Designing a minibinder for actin-related protein 2/3 complex subunit 5

The target was subunit 5 of the actin-related protein 2/3 complex from Saccharomycetales yeasts. This complex nucleates branched actin filaments.

Target sequence: MSQIDFRRIDVDQYDPDSFISKEDLTPPCKPVSAAEQQQVATEIRGAISRGEAKAALPIALDFAPYGGDDKVKDAHLKSVIEVLSATKSAEIPSVVKALNKEQQDVLIKYLYKAMGSPQGQSQGVGAILLAWYEKTVDITGQGAVVRYMSDRRTV

The site was a mostly helical surface of mixed hydrophobic and polar residues, which the 66-residue binder faced with two helices.

Starting binder: SKEEIKKILSSIDSILFKLTQYIPRLIEYLKENGGSEKSLMYLSKAFDKVVKALKSVRKAKEEVNQ

Backbone model:
Amino acid sequence: MSQIDFRRIDVDQYDPDSFISKEDLTPPCKPVSAAEQQQVATEIRGAISRGEAKAALPIALDFAPYGGDDKVKDAHLKSVIEVLSATKSAEIPSVVKALNKEQQDVLIKYLYKAMGSPQGQSQGVGAILLAWYEKTVDITGQGAVVRYMSDRRTV
Amino acid sequence: SKEEIKKILSSIDSILFKLTQYIPRLIEYLKENGGSEKSLMYLSKAFDKVVKALKSVRKAKEEVNQ
Repeated sequence: MSQIDFRRIDVDQYDPDSFISKEDLTPPCKPVSAAEQQQVATEIRGAISRGEAKAALPIALDFAPYGGDDKVKDAHLKSVIEVLSATKSAEIPSVVKALNKEQQDVLIKYLYKAMGSPQGQSQGVGAILLAWYEKTVDITGQGAVVRYMSDRRTV
Repeated sequence: SKEEIKKILSSIDSILFKLTQYIPRLIEYLKENGGSEKSLMYLSKAFDKVVKALKSVRKAKEEVNQ
């Protein structure tokens, strides 16, 4: 009884190969609203205001809105860049080492997205992102980059 | 002249910096459009070399500017 119940489904009307396509291999993601991101953005800005930018980074990375629309994703990218910009360059290695593996993988996704984004075009933000990228990959190794390349979920 | 050297270094800096934007955009595009893992890894290697080159060019600019 662990197999599909064929009497419930019109299986003979469907070509079995038509149920599976390469485009459908991305796992479903929990929907994320603009209001949820706005609340996280407020929490992040509050932490930055208190001089606690390094505590804000795990919060930002854990929120990663895979199921959000492009507006939500772009808004959250902005929040992540704010945290990265507020963190002193000398603190980057210790902040990255304090992240767990999942958070480090999300950080790599954001660094690639941010460097290609309009915000990354400014030399000030661009320099911050390059410093984060260099120091992050020094700590995570190339394995995290390989996982980023193969992960179909987008931030 | 020192001024000519500064101009050339600034041009090289600008080109390399643009590459640090274009390569990530291409990687993101290929991920969304079925690019091979091998192509993505070669682009990642190219990106690493561009980042290192930009860092070296910026150090050279610092030495010229004093």

All structures and binding effects were computed, and none was tested by experiment. Each design was compared with the baseline, the best design up to that point. Residues numbered above 100 belong to the target, and the rest to the binder unless specified.

1. The first design combined I27M in helix 1 with L40D in helix 2. Both original residues packed against M149, and I27 also met Y112 and Y148. The predicted effect was strongly negative. The binder shifted, leaving M27 against Q142 and D40 without a steady partner. Aspartate probably suited this hydrophobic patch poorly.

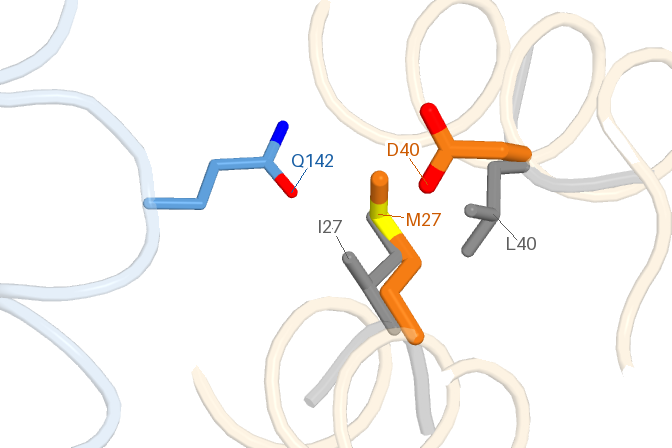
I27M and L40D near target Q142, with the old binder overlaid on the new pose (old side chains gray, new orange, target blue). Throughout, dashed lines are the polar contacts of just the one model drawn; the text goes by what most predictions agree on, which may be fewer bonds.

2. E37Y and S44D replaced helix 2 residues that only grazed the target, E37 at V146 and S44 at Y112, Q142, V145 and M149. This design outperformed in silico and became the baseline. Y37 packed on V146 and M149, D44 hydrogen-bonded to Y112, and R58 gained a bond to Q123. Both added packing and hydrogen bonding may have helped.

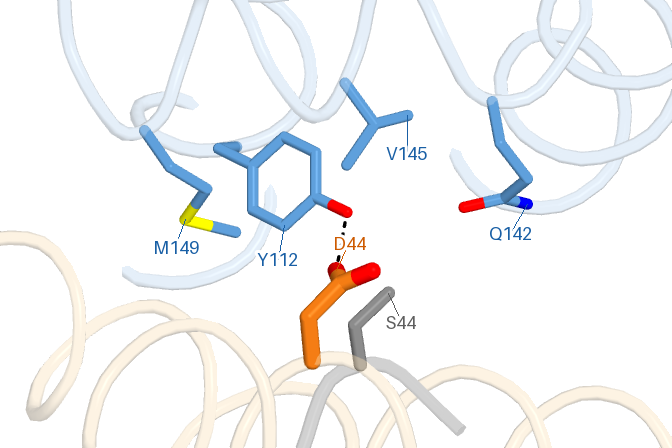
S44D with target Y112, Q142, V145 and M149.

3. D44N, F47E and K55R altered the Y112 bond, the phenyl ring against Y112, M115 and Y133, and a salt bridge to E134, respectively. The design underperformed badly in silico. N44 kept the bond and R55 the bridge, but E47 made little contact, suggesting that lost aromatic packing contributed.

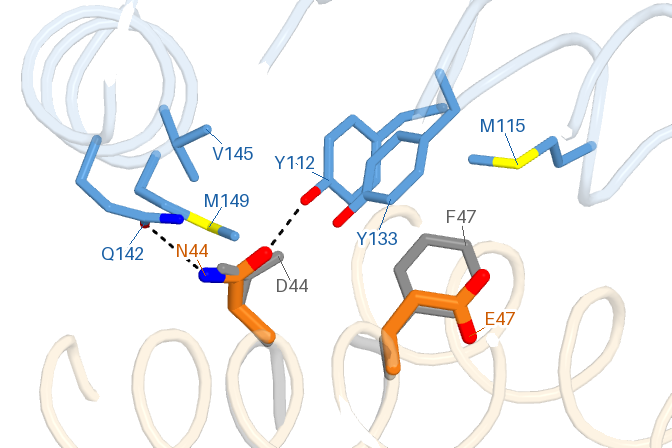
D44N and F47E with target Y112, M115, Y133 and Q142.

4. E28A and R58Y replaced hydrogen-bond partners of Y148 and Q123, respectively. The predicted effect was negative. Neither new residue held a steady contact, so the loss of either bond could have been responsible.

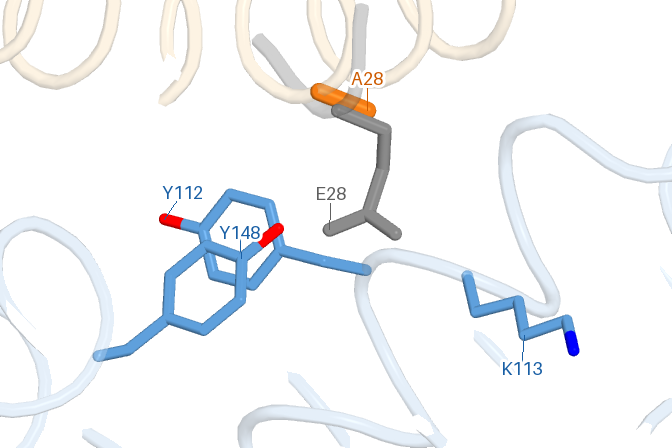
E28A with target Y112, K113 and Y148.

5. Q21N shortened a helix 1 side chain resting on Q121, while L40I reshaped one against M149. The predicted effect was positive, and both changes entered the baseline. I40 still packed on M149, while N21 hydrogen-bonded to the backbone of M115 and S117. The shorter amide apparently fitted where this target helix gave way to a loop.

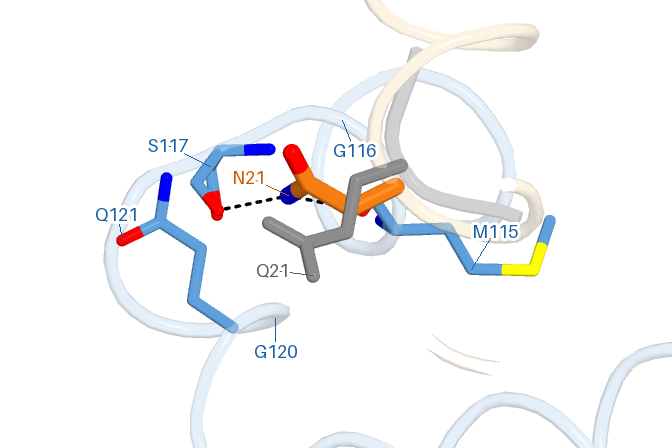
Q21N with target M115, G116, S117 and Q121.

6. T20S trimmed a contact with L130, and I40P placed proline at the M149 contact. In silico, the design fell far below the baseline. Both new residues only brushed the target. Serine lacked threonine's methyl group, and proline may have distorted helix 2.

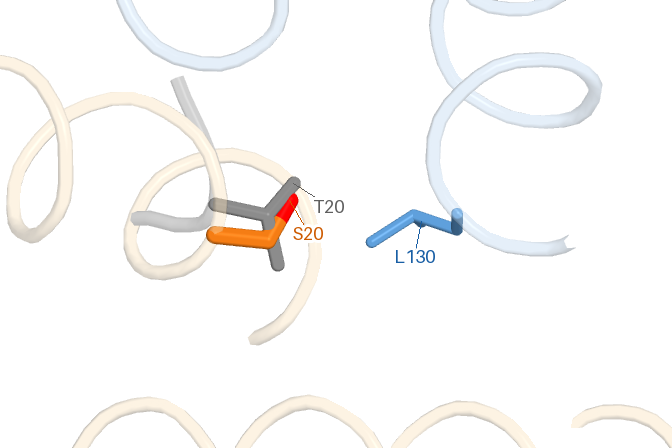
T20S beside target L130.

7. K18S and Y22D changed residues with no steady target contact, and I40L restored leucine against M149. The predicted effect was neutral, and the baseline stood. L40 packed on M149, while S18 and D22 remained unengaged. Position 40 seemed to accept either isomer, making Q21N the likelier source of the gain in design 5.

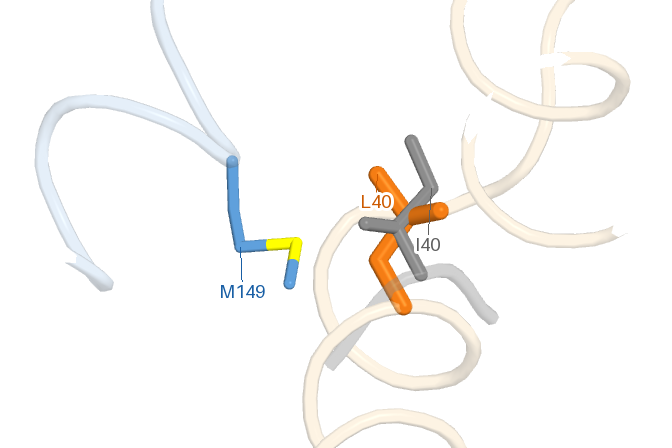
I40L beside target M149.

8. E28W replaced a glutamate that touched K113 and bonded to Y148, and Y37Q removed a ring from M149 and S150. The predicted effect was sharply negative. No reliable binding arrangement emerged, so contacts could not explain the result.

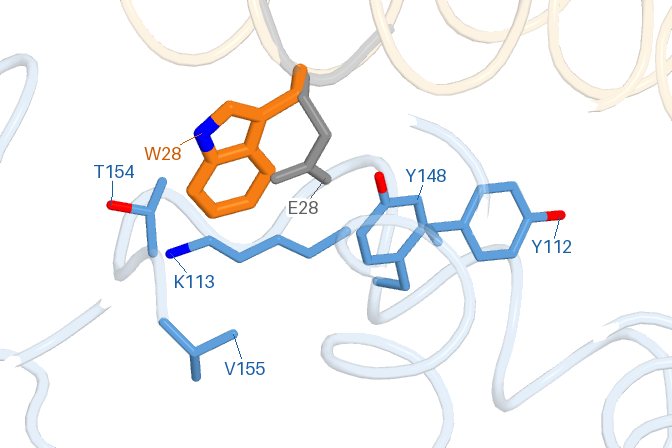
E28W, overlaid on the earlier pose, near target Y112, K113 and Y148.

9. The next design carried R25Y, E32R and K38R. R25 had packed on G116, E32 had grazed T154, and K38 had no steady partner. It outperformed in silico and became the baseline. Y25 stayed on G116, R38 remained free, and R32 packed on T154 despite lying near the like-charged K113. These contacts did not clearly explain the gain.

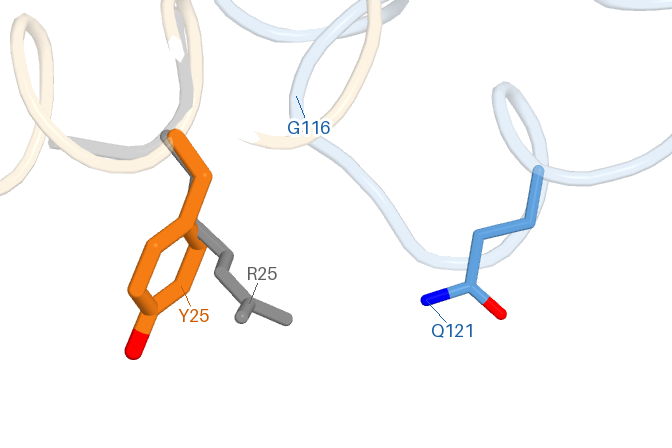
R25Y with target G116 and Q121.

10. R32E reversed the charge beside K113 and T154, and D44N neutralized the partner of Y112. The design underperformed by a wide margin in silico. In a different pose, E32 had no steady contact and N44 bonded to Q142 instead. Opposite charge near K113 was evidently no guarantee of a salt bridge.

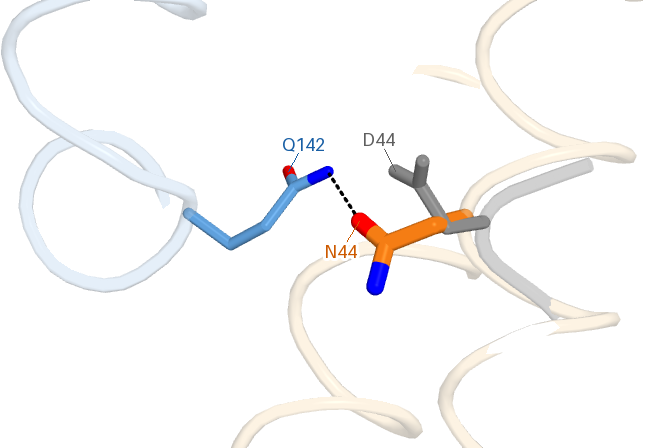
D44N near target Q142, with the old binder overlaid on the new pose.

11. R32D, D44P and D48K changed residues that packed on T154, bonded to Y112 and skimmed Y133, respectively. A large negative effect was predicted, and the binder could not be placed confidently. Proline within a helix was a plausible cause, as were the charge reversals.

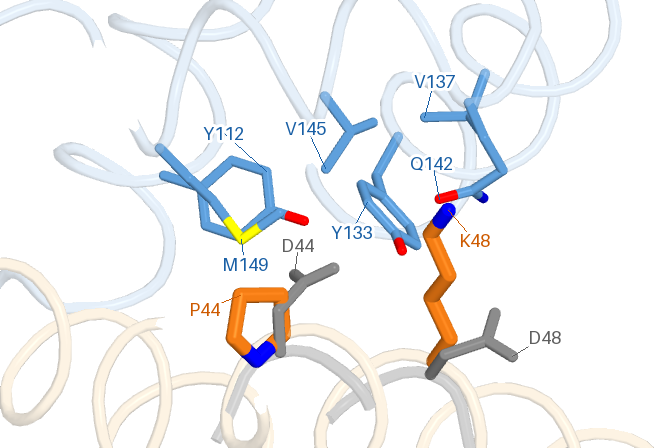
D44P and D48K, overlaid on the earlier pose, near target Y112, Y133 and M149.

12. G34A changed a loop residue without steady contacts, and D44Y put a ring in place of the Y112 partner. The design underperformed in silico. A34 brushed the target's I20 and L25, while Y44 packed on V145 and M149 without the hydrogen bond. That packing apparently did not compensate.

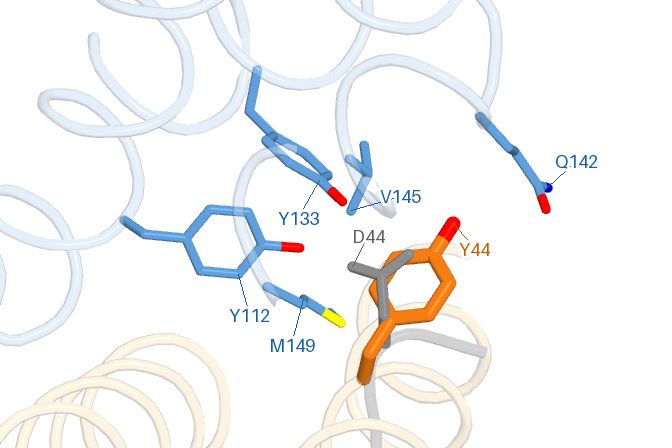
D44Y with target Y112, V145 and M149.

13. F17T removed a helix 1 ring lying across Q121, S122, Q123, G126 and L130, and E28S shortened the residue meeting Y112, K113 and Y148. The predicted effect was strongly negative. T17 lost steady contact and S28 scarcely reached its partners. Both were probably too short.

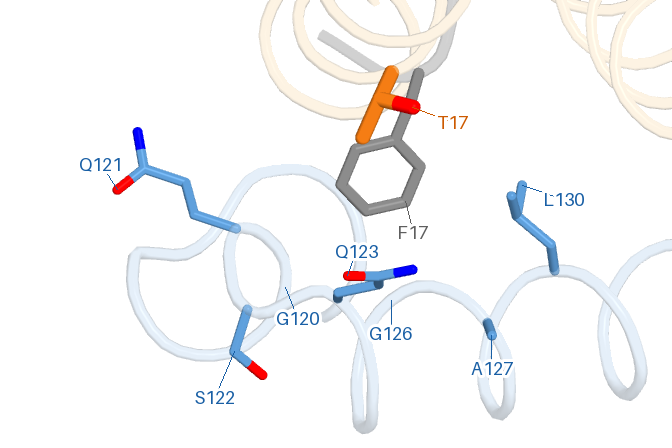
F17T with target Q121, S122, Q123, G126 and L130.

14. F17Y added a hydroxyl to that same ring, N21V replaced the backbone-binding amide, and M41L changed a residue grazing M149. The predicted effect was negative. Y17 bonded to Q121 but no longer packed on S122 or Q123, V21 rested on Q121, and L41 packed on M149. Losing the backbone bonds and the R58 bond to Q123 may have outweighed these additions.

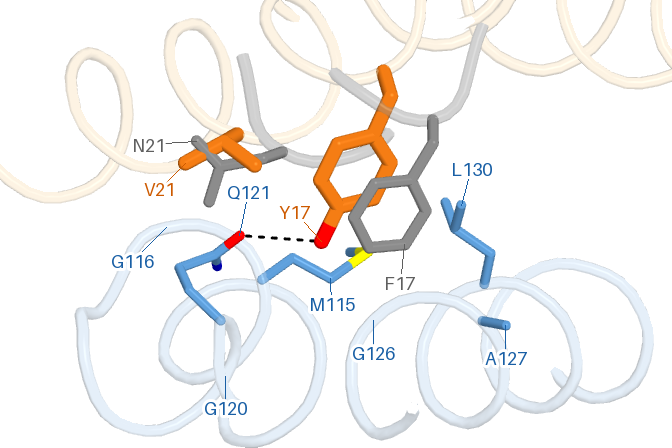
F17Y and N21V with target M115, Q121, G126 and L130.

15. F47D replaced the ring against Y112, M115 and Y133, while D48S changed a marginal contact with Y133. The design underperformed severely in silico and had no dependable pose. As in design 3, a carboxylate at position 47 probably suited its hydrophobic surroundings poorly.

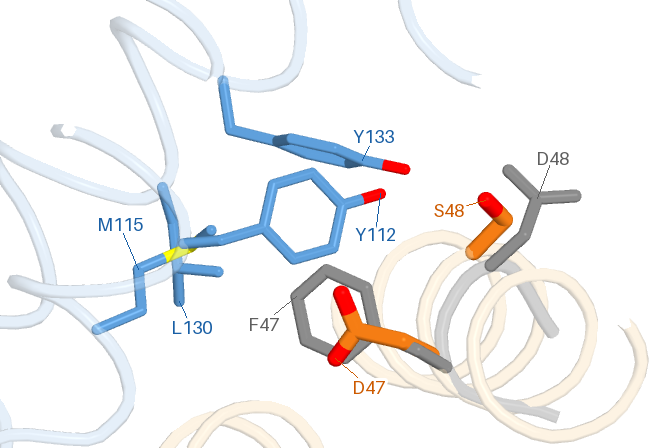
F47D and D48S, overlaid on the earlier pose, near target Y112, M115 and Y133.

16. N21Q lengthened the amide bonded to M115 and S117, and I27L moved the branch point of a side chain against Y112 and Y148. This design underperformed in silico. Q21 bonded to the G120 backbone instead, and L27 retained only Y112. Length and branching seemed to matter even when the chemistry was conserved.

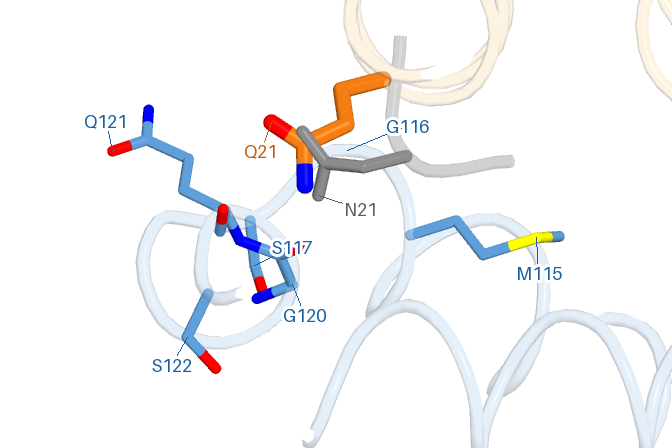
N21Q with target M115, S117, G120 and Q121.

17. P24M and F47Y enlarged residues that both packed on Y112 and M115, while Y37L replaced the ring on M149 and S150. The predicted effect was strongly negative. M24 additionally reached Y133, Y47 exchanged Y112 for L130, and L37 kept only M149. T20 and V51 lost packing, perhaps because the added bulk crowded the interface.

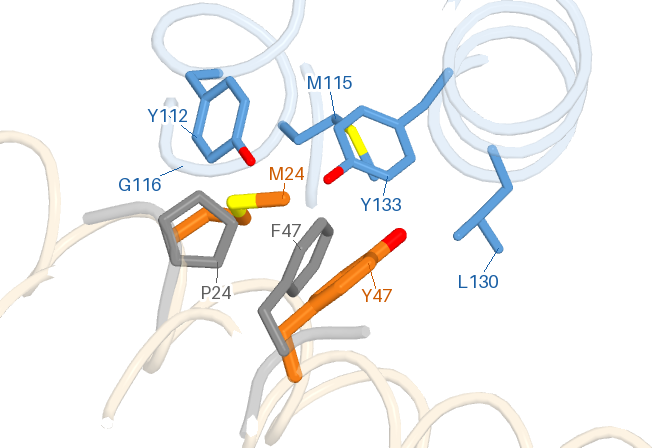
F47Y and P24M with target Y112, M115, L130 and Y133.

18. I27V shortened the residue against Y112 and Y148, and E28M replaced the glutamate touching Y112 and K113 and bonded to Y148. In silico, the design greatly underperformed. V27 packed on Y112 and M149, and M28 only on K113. Both had let go of Y148, a likely cause.

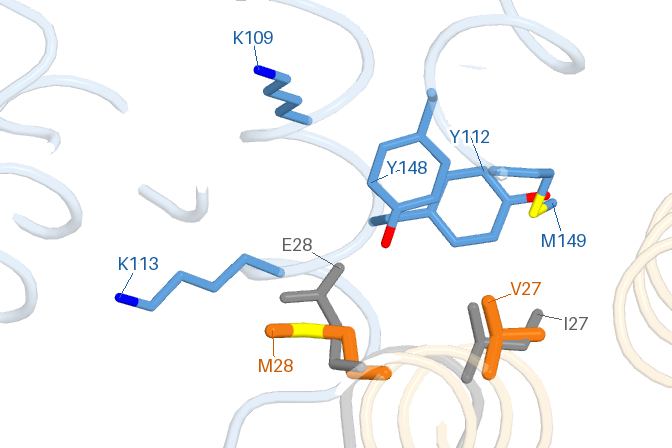
E28M and I27V with target Y112, K113, Y148 and M149.

Design 9 was the best overall, carrying Q21N, R25Y, E32R, E37Y, K38R, L40I and S44D. It far outperformed the starting binder in silico, with a confidently modeled interface.

Final binder: SKEEIKKILSSIDSILFKLTNYIPYLIEYLKRNGGSYRSIMYLDKAFDKVVKALKSVRKAKEEVNQ

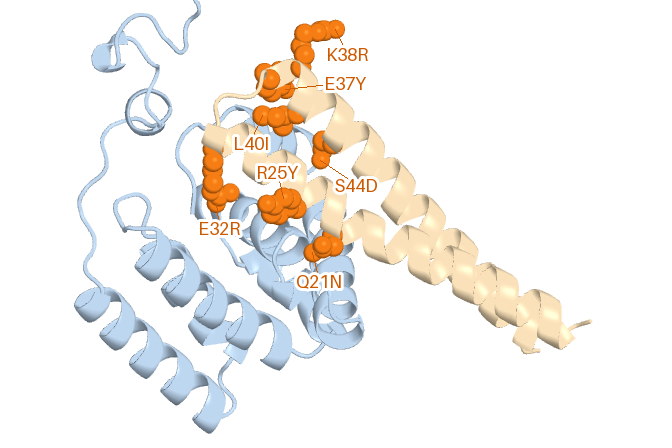
The final complex, with the target pale blue, the binder pale orange and side chains that differ from the start as orange spheres.

Because changes always came in groups, the preferences at individual positions remained inferences. The predictions favored a closely fitted hydrophobic core: F17 across the surface from Q121 to L130, T20 on L130, compact P24 and aromatic F47 against Y112 and M115, and I27 against Y112 and Y148. Around M149, they favored tyrosine at position 37 and isoleucine or leucine at 40.

The favored polar groups reached specific partners: N21 to the backbone of M115 and S117, E28 to Y148, D44 to Y112, and R58 to Q123. K31 bonded to the backbone of Y148 and D151 but was never varied. The predictions argued against acidic residues at 32, 40 or 47, new prolines in helix 2, a small residue at 17, added bulk at 24 and 47 together, and giving up the glutamate at 28.